# Fitting a minibinder to an archaeal rhodanese-like protein

This site on an archaeal rhodanese-like domain-containing protein poses a mixed chemical problem. Its helices expose hydrophobic side chains among charged ones, beside a loop with accessible backbone. A binder has to cover the greasy surface without stranding polar groups away from water.

Target sequence: MTSFPIITAEELRGRLYSRQNILILDTNEKEYYDNGHIPGAKHLPYQGMVMELRKMNIPKNMEVITYCKNSMCTACHIAAEKLKILGYTNIKILVEGTDGWAKAGFRLEK

Starting 65-residue minibinder: EEEEEEEESEEERKFKLLLVFSLFFDFKAFVKDGDFDEDLLDPFKDFFKENGLEDEFDAFIAAFS

The predicted pose of the binder on its target:
């Protein structure tokens, strides 16, 4: 089990403001994603993600951030491990998830 | 934490099993798409080897190659 660097909600928001070229992956179930996700996040649950990532043709050195609901869920960690195995080199996890994002006072997108 | 391997917790074992199961789910999706390419699975070979599952990985490849 890999120890990935953690990004905070404030750090991630800073990246969005500076319009950095990042990939944000919401690993929640579709219903949760539709009900509110971090601005610009793509829905990509970990089951089946290998095939979807292939279609996206993302550079392996791109900053990729995975998240799910909160620090109790494991979906974003599984997604990060799959990304690592596929050769992605710049993976971070927002461990506090959408719950932490909202708690920080930041807007969720629908 | 590198030392998690010396006494693997039940939670760590469950995570590893979930990861392995979800990878085979991805592999089956490639087969179902009808355009299976063994090279797409090559990045996962070392992972399965490191986790003592090389035979299972090789059996999957042999069954669908």

All structures and effects here come from comparing computed predictions, and none is measured.

Target residues are labelled as such, and all others are the binder's. Initially, Phe15, Leu18 and Leu19 on helix 1 gather around target Ile78. Ser22 and Asp26 engage target Lys82, and Asp26 also hydrogen-bonds to the backbone of target Gly48 and Met49. Helix 2 reaches target Val50, Arg54, Ile85 and Leu86.

## Mutant 1

Tyrosine in place of Phe21, isoleucine in place of Leu40 and alanine in place of Pro43 are predicted to leave binding about unchanged. Position 21 has no lasting contact. On helix 2, Ile40 adds target Leu86 and Ala43 settles against target Ile85, but small losses along helix 1 may offset this. The starting design remains the current lead.

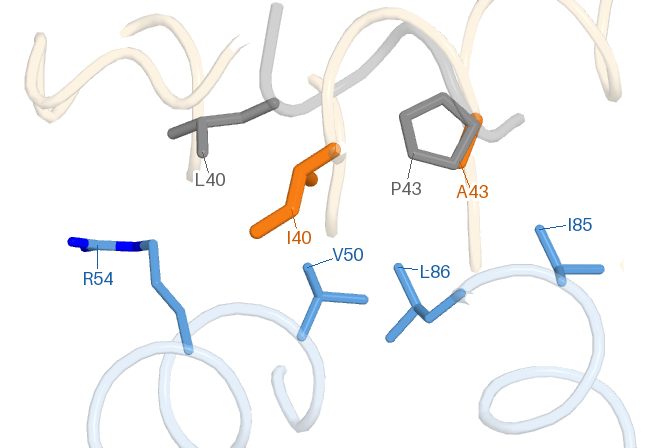
Isoleucine in place of Leu40 and alanine in place of Pro43 (old side chains gray, new orange), with target Val50, Arg54, Ile85 and Leu86 in blue. Throughout, dashed lines are the polar contacts of just the one model drawn; the text counts only contacts that most of the models share.

## Mutant 2

Phenylalanine in place of Asp26 and serine in place of Phe47, versus the current lead: far weaker predicted binding. No reliable pose emerges. Phenylalanine cannot reproduce the aspartate's hydrogen bonds or salt bridge, and serine lacks the ring that covered target Ile85, so either edit could be responsible.

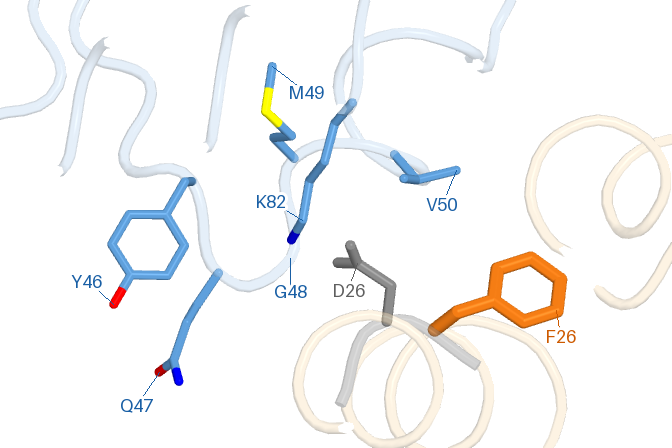
Phenylalanine in place of Asp26, overlaid on the earlier pose, with target Gly48, Met49 and Lys82.

## Mutant 3

Isoleucine in place of Leu18, glutamine in place of Asp26 and isoleucine in place of Leu40 likely disfavor complex formation strongly. The binder's placement is again uncertain. Ile40 is tolerated in mutant 1 and Ile18 stays hydrophobic, so suspicion falls on glutamine, which is longer than aspartate and offers target Lys82 no charge.

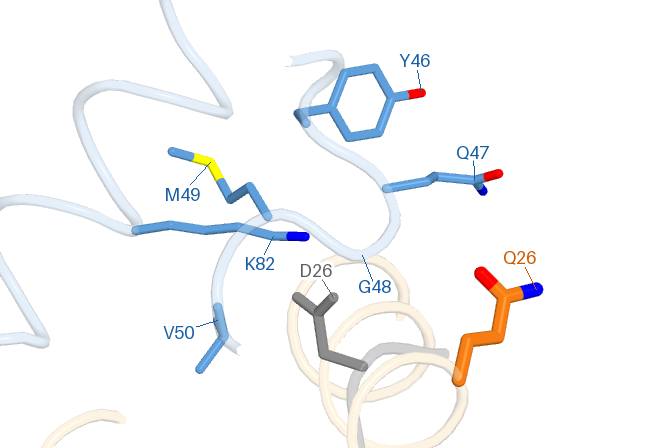
Glutamine in place of Asp26, overlaid on the earlier pose, with target Gly48, Met49 and Lys82.

## Mutant 4

Glutamine in place of Glu3, leucine in place of Phe30 and histidine in place of Asp33 are favorable for predicted binding. Position 3 stays outside the interface. Late in helix 1, Leu30 gives up target Val50 but keeps target Met51, which His33 now also touches. Asp26 gains a hydrogen bond to the backbone of target Val50, and Asp35 a backbone hydrogen bond with target Arg54. The smaller leucine may let this end seat better, though no edit is isolated. This becomes the current lead.

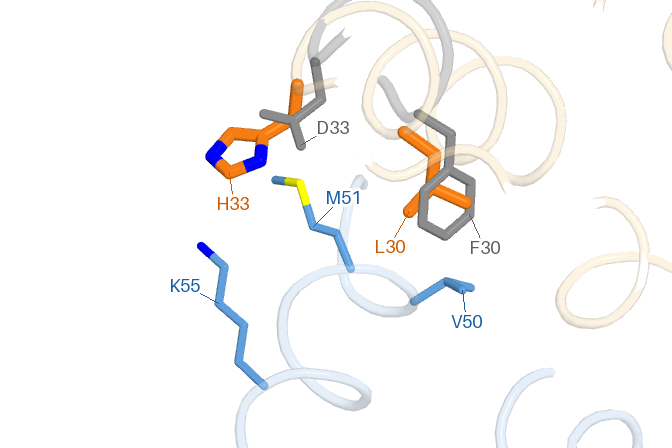
Leucine in place of Phe30 and histidine in place of Asp33, with target Val50, Met51 and Lys55.

## Mutant 5

Glutamate in place of Asp35, glutamine in place of Pro43 and valine in place of Ile61 are predicted to weaken binding. Loop position 35 keeps its backbone hydrogen bond, and position 61 on helix 3 is off the interface. Position 43 moves from target Ile85 to target Leu86, which Phe44 loses, possibly a poor trade of aromatic packing for a polar side chain.

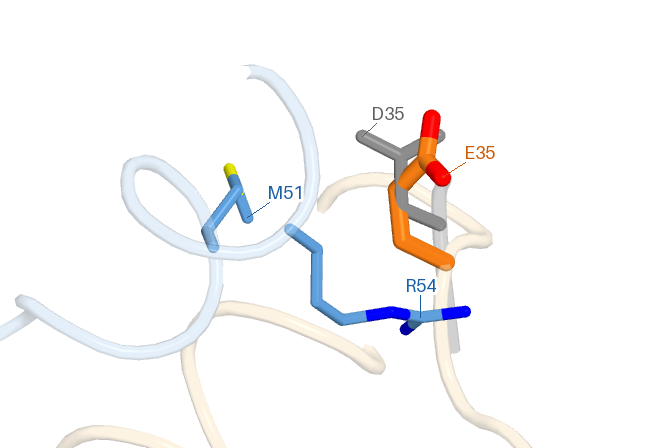
Glutamate in place of Asp35, with target Met51 and Arg54.

## Mutant 6

Serine in place of Glu11, alanine in place of Leu17 and glutamate in place of Asp35, versus the current lead: stronger predicted binding. Positions 11 and 17 make no stable contacts. Glu35 retains the backbone bond and adds a salt bridge to target Arg54 and packing against target Met51. Its extra reach may help, but the same edit forms neither new contact in mutant 5, so context seems to matter. All three edits carry forward.

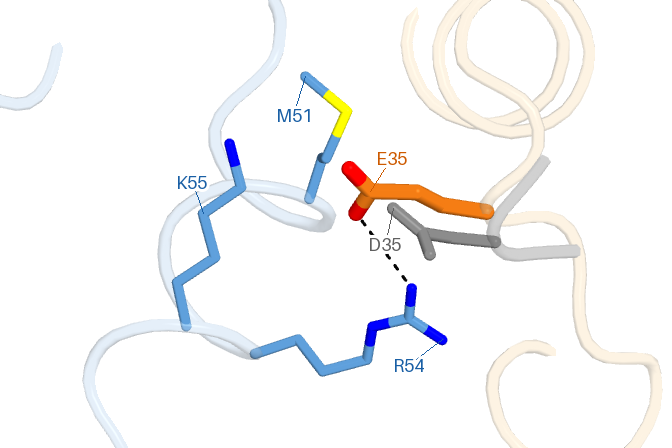
Glutamate in place of Asp35, with target Met51, Arg54 and Lys55.

## Mutant 7

Threonine in place of Leu19, leucine in place of Glu35 and lysine in place of Leu40 likely disfavor complex formation strongly. Leu19 spans target Ile78, Glu81 and Lys82, whereas the shorter threonine reaches only the glutamate. Leu35 loses the polar bonds to target Arg54, and Lys40 leaves that arginine, perhaps repelled by its like charge.

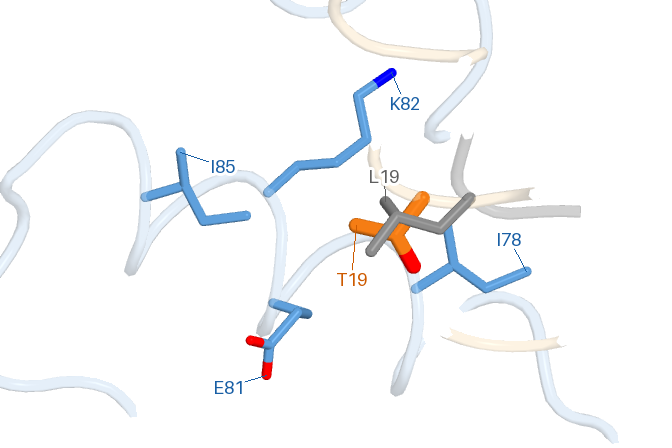
Threonine in place of Leu19, with target Ile78, Glu81, Lys82 and Ile85.

## Mutant 8

Alanine in place of Phe25 and histidine in place of Leu41 are favorable for modelled binding. Neither new residue holds a target contact, and the ring's contact with target Gln47 disappears, so the benefit looks indirect. Leu23 gains target Ile85, Leu30 gains target Val50, and Asp37 takes over from Glu35 in pairing with target Arg54, while Phe44 loses target Ile85. This becomes the current lead.

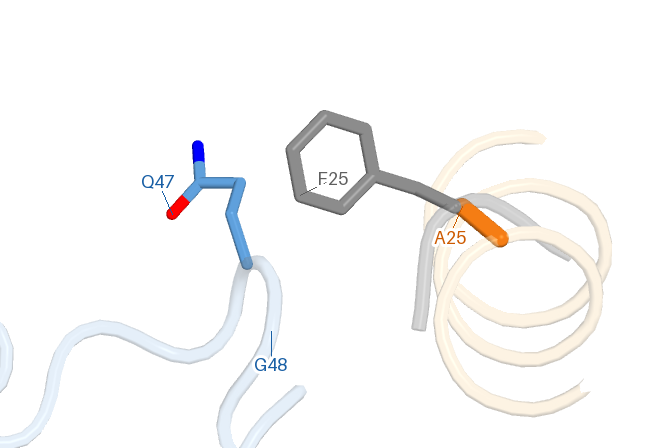
Alanine in place of Phe25, with target Gln47 and Gly48.

## Mutant 9

Arginine in place of Leu18, glutamate in place of Asp39 and histidine in place of Phe60 are predicted to leave binding about unchanged. Arg18 preserves packing against target Ile78, reaches target Tyr46 and hydrogen-bonds to target Thr74. Glu39 pairs with target Lys60 as well as target Arg54, and His60 is off the interface. The cost of ordering flexible side chains may cancel these gains. The edits are not kept.

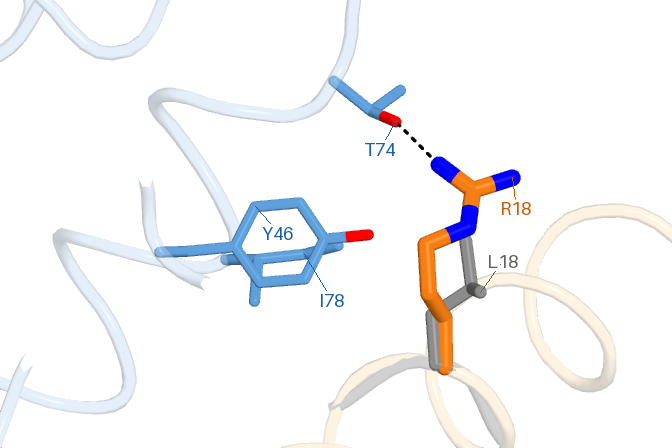
Arginine in place of Leu18, with target Tyr46, Thr74 and Ile78.

## Mutant 10

Glycine in place of Phe15, valine in place of Ser22 and tyrosine in place of Phe44, versus the current lead: far weaker predicted binding. Glycine removes the ring lying across target His77, Ile78 and Glu81. Valine lacks the hydroxyl that bonded to target Lys82, and Tyr44 leaves target Val50 and Leu86 for target Ile85. The pose shifts, and the three effects cannot be separated.

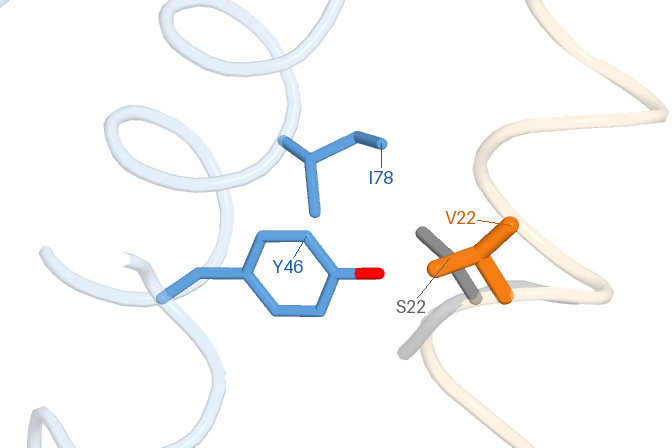
Valine in place of Ser22, with the old binder overlaid on the new pose, beside target Tyr46 and Ile78.

## Mutant 11

Glutamine in place of Pro43 and valine in place of Phe64 likely disfavor complex formation. Where proline grazed target Ile85, glutamine meets target Leu86, and Asp39 loses its salt bridge to target Arg54. That loss may matter, or Val64, away from the interface, may support the binder's fold less well.

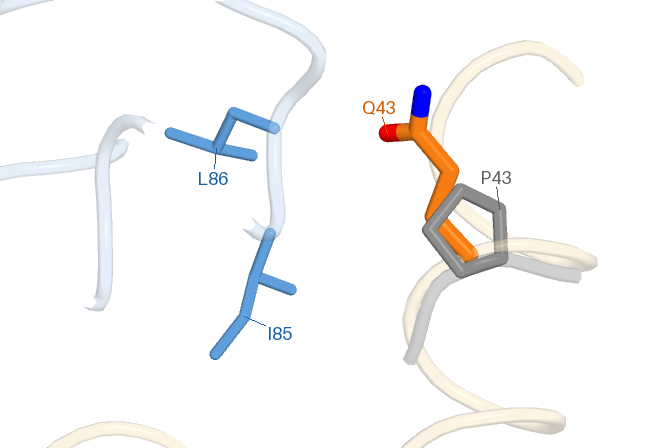
Glutamine in place of Pro43, with target Ile85 and Leu86.

## Mutant 12

Threonine in place of Ser22 and glutamate in place of both Asp37 and Leu40 are unfavorable for predicted binding. Thr22 keeps the hydrogen bond to target Lys82. Both glutamates pair with target Arg54, but that arginine loses the Leu40 packing and the Asp39 salt bridge. The acids may be competing for one partner.

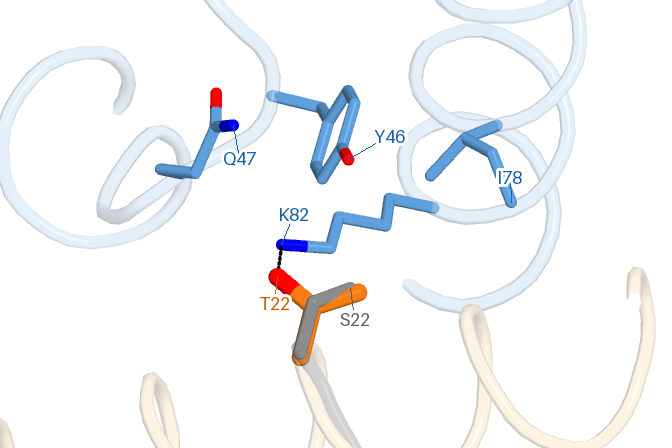
Threonine in place of Ser22, with target Tyr46, Gln47, Ile78 and Lys82.

## Mutant 13

Lysine in place of Leu19, leucine in place of Glu35 and threonine in place of Asp37 are predicted to weaken binding greatly. Lys19 loses target Lys82, plausibly through repulsion, and Thr37 cannot keep the salt bridge to target Arg54. Asp26 also loses its backbone partners at target Met49 and Val50. Leu35 rests against target Met51, apparently without compensating.

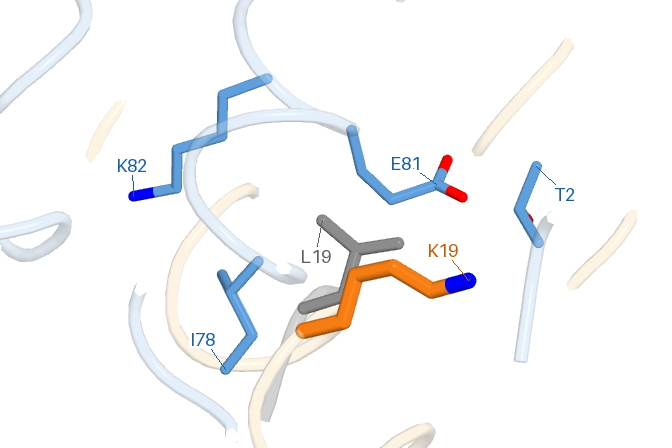
Lysine in place of Leu19, with target Ile78, Glu81 and Lys82.

## Mutant 14

Tyrosine in place of Phe15 and arginine in place of Leu19, versus the current lead: weaker predicted binding. Tyr15 trades target Glu81 for target Met1 and Thr74. Arg19 forms a salt bridge with target Glu81 but leaves target Lys82. Asp26 again loses its bonds to target Met49 and Val50, suggesting that changes here unsettle the helix farther along.

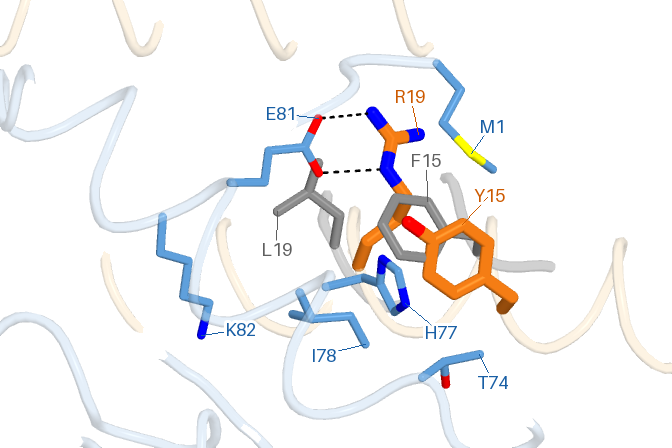
Tyrosine in place of Phe15 and arginine in place of Leu19, with target His77, Ile78, Glu81 and Lys82.

## Mutant 15

Valine in place of Leu18, arginine in place of Leu19 and asparagine in place of Asp26 likely disfavor complex formation strongly. There is no dependable pose to read contacts from. Arg19 still allows one in mutant 14, so losing the charge facing target Lys82 is a plausible cause, although the shorter Val18 may contribute.

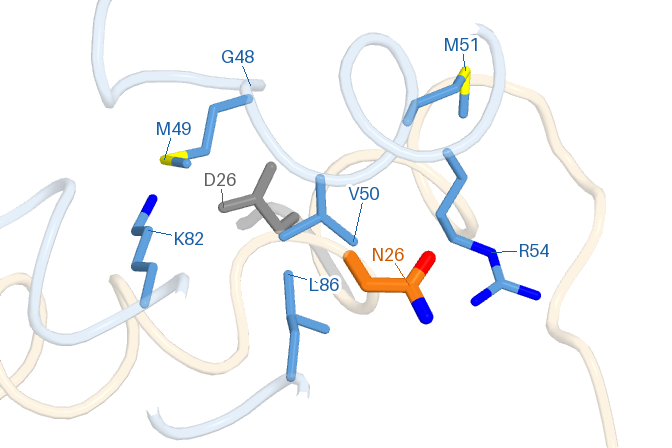
Asparagine in place of Asp26, overlaid on the earlier pose, with target Gly48, Met49, Val50 and Lys82.

## Mutant 16

Arginine in place of Leu18, glutamate in place of Asp39 and glutamine in place of Pro43 are roughly neutral for predicted binding. Arg18 keeps target Ile78 and hydrogen-bonds to target Tyr46 and Thr74, while Glu39 maintains the pairing with target Arg54. Gln43 touches target Ile85 and Leu86 and bonds to the latter's backbone, as Phe44 loses that leucine. The added hydrogen bonds bring no evident gain, and the current lead stands.

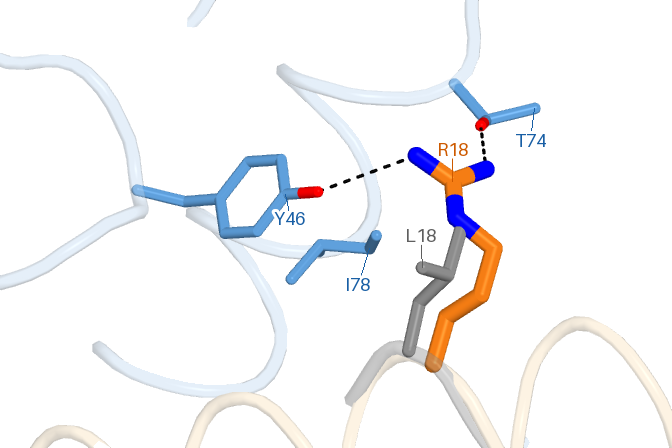
Arginine in place of Leu18, with target Tyr46, Thr74 and Ile78.

## The final design and what the target wants

The best design is mutant 8, which also carries the edits of mutants 4 and 6 and is predicted to bind far better than the start.

Final sequence: EEQEEEEESESERKFKALLVFSLFADFKALVKHGEFDEDLHDPFKDFFKENGLEDEFDAFIAAFS

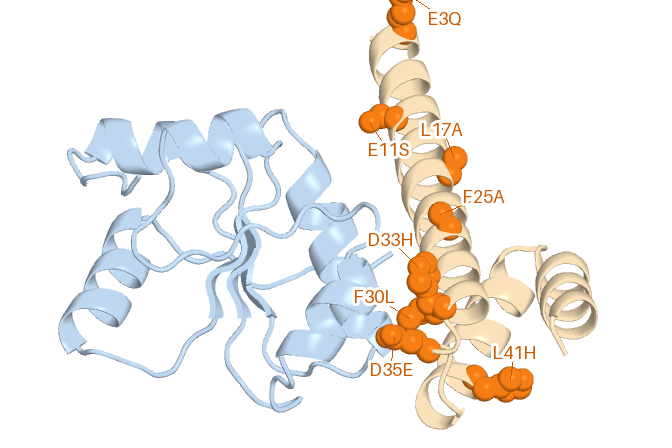
The final complex, with the target pale blue, the binder pale orange and side chains that differ from the start as orange spheres.

The predictions favor aspartate at position 26, where a short, charged side chain bridges target Lys82 and the backbone of target Gly48, Met49 and Val50. Every mutant replacing it lacks a reliable pose, though each carries other edits. They also favor Phe15 and Leu19 around target Ile78, a small hydroxyl at position 22, and hydrophobic Leu23, Phe44 and Phe47 over target Ile85 and Leu86. Leu30 and His33 suit target Met51, while target Arg54 is best served by Asp37 and Asp39 beside a nonpolar Leu40. Position 18 tolerates arginine, and position 25 needs no ring.

The predictions argue against neutral residues at position 26, polar or basic ones at 19, charge at 40 and removing the ring at 15. Extra polar contacts alone do not reliably improve predicted binding.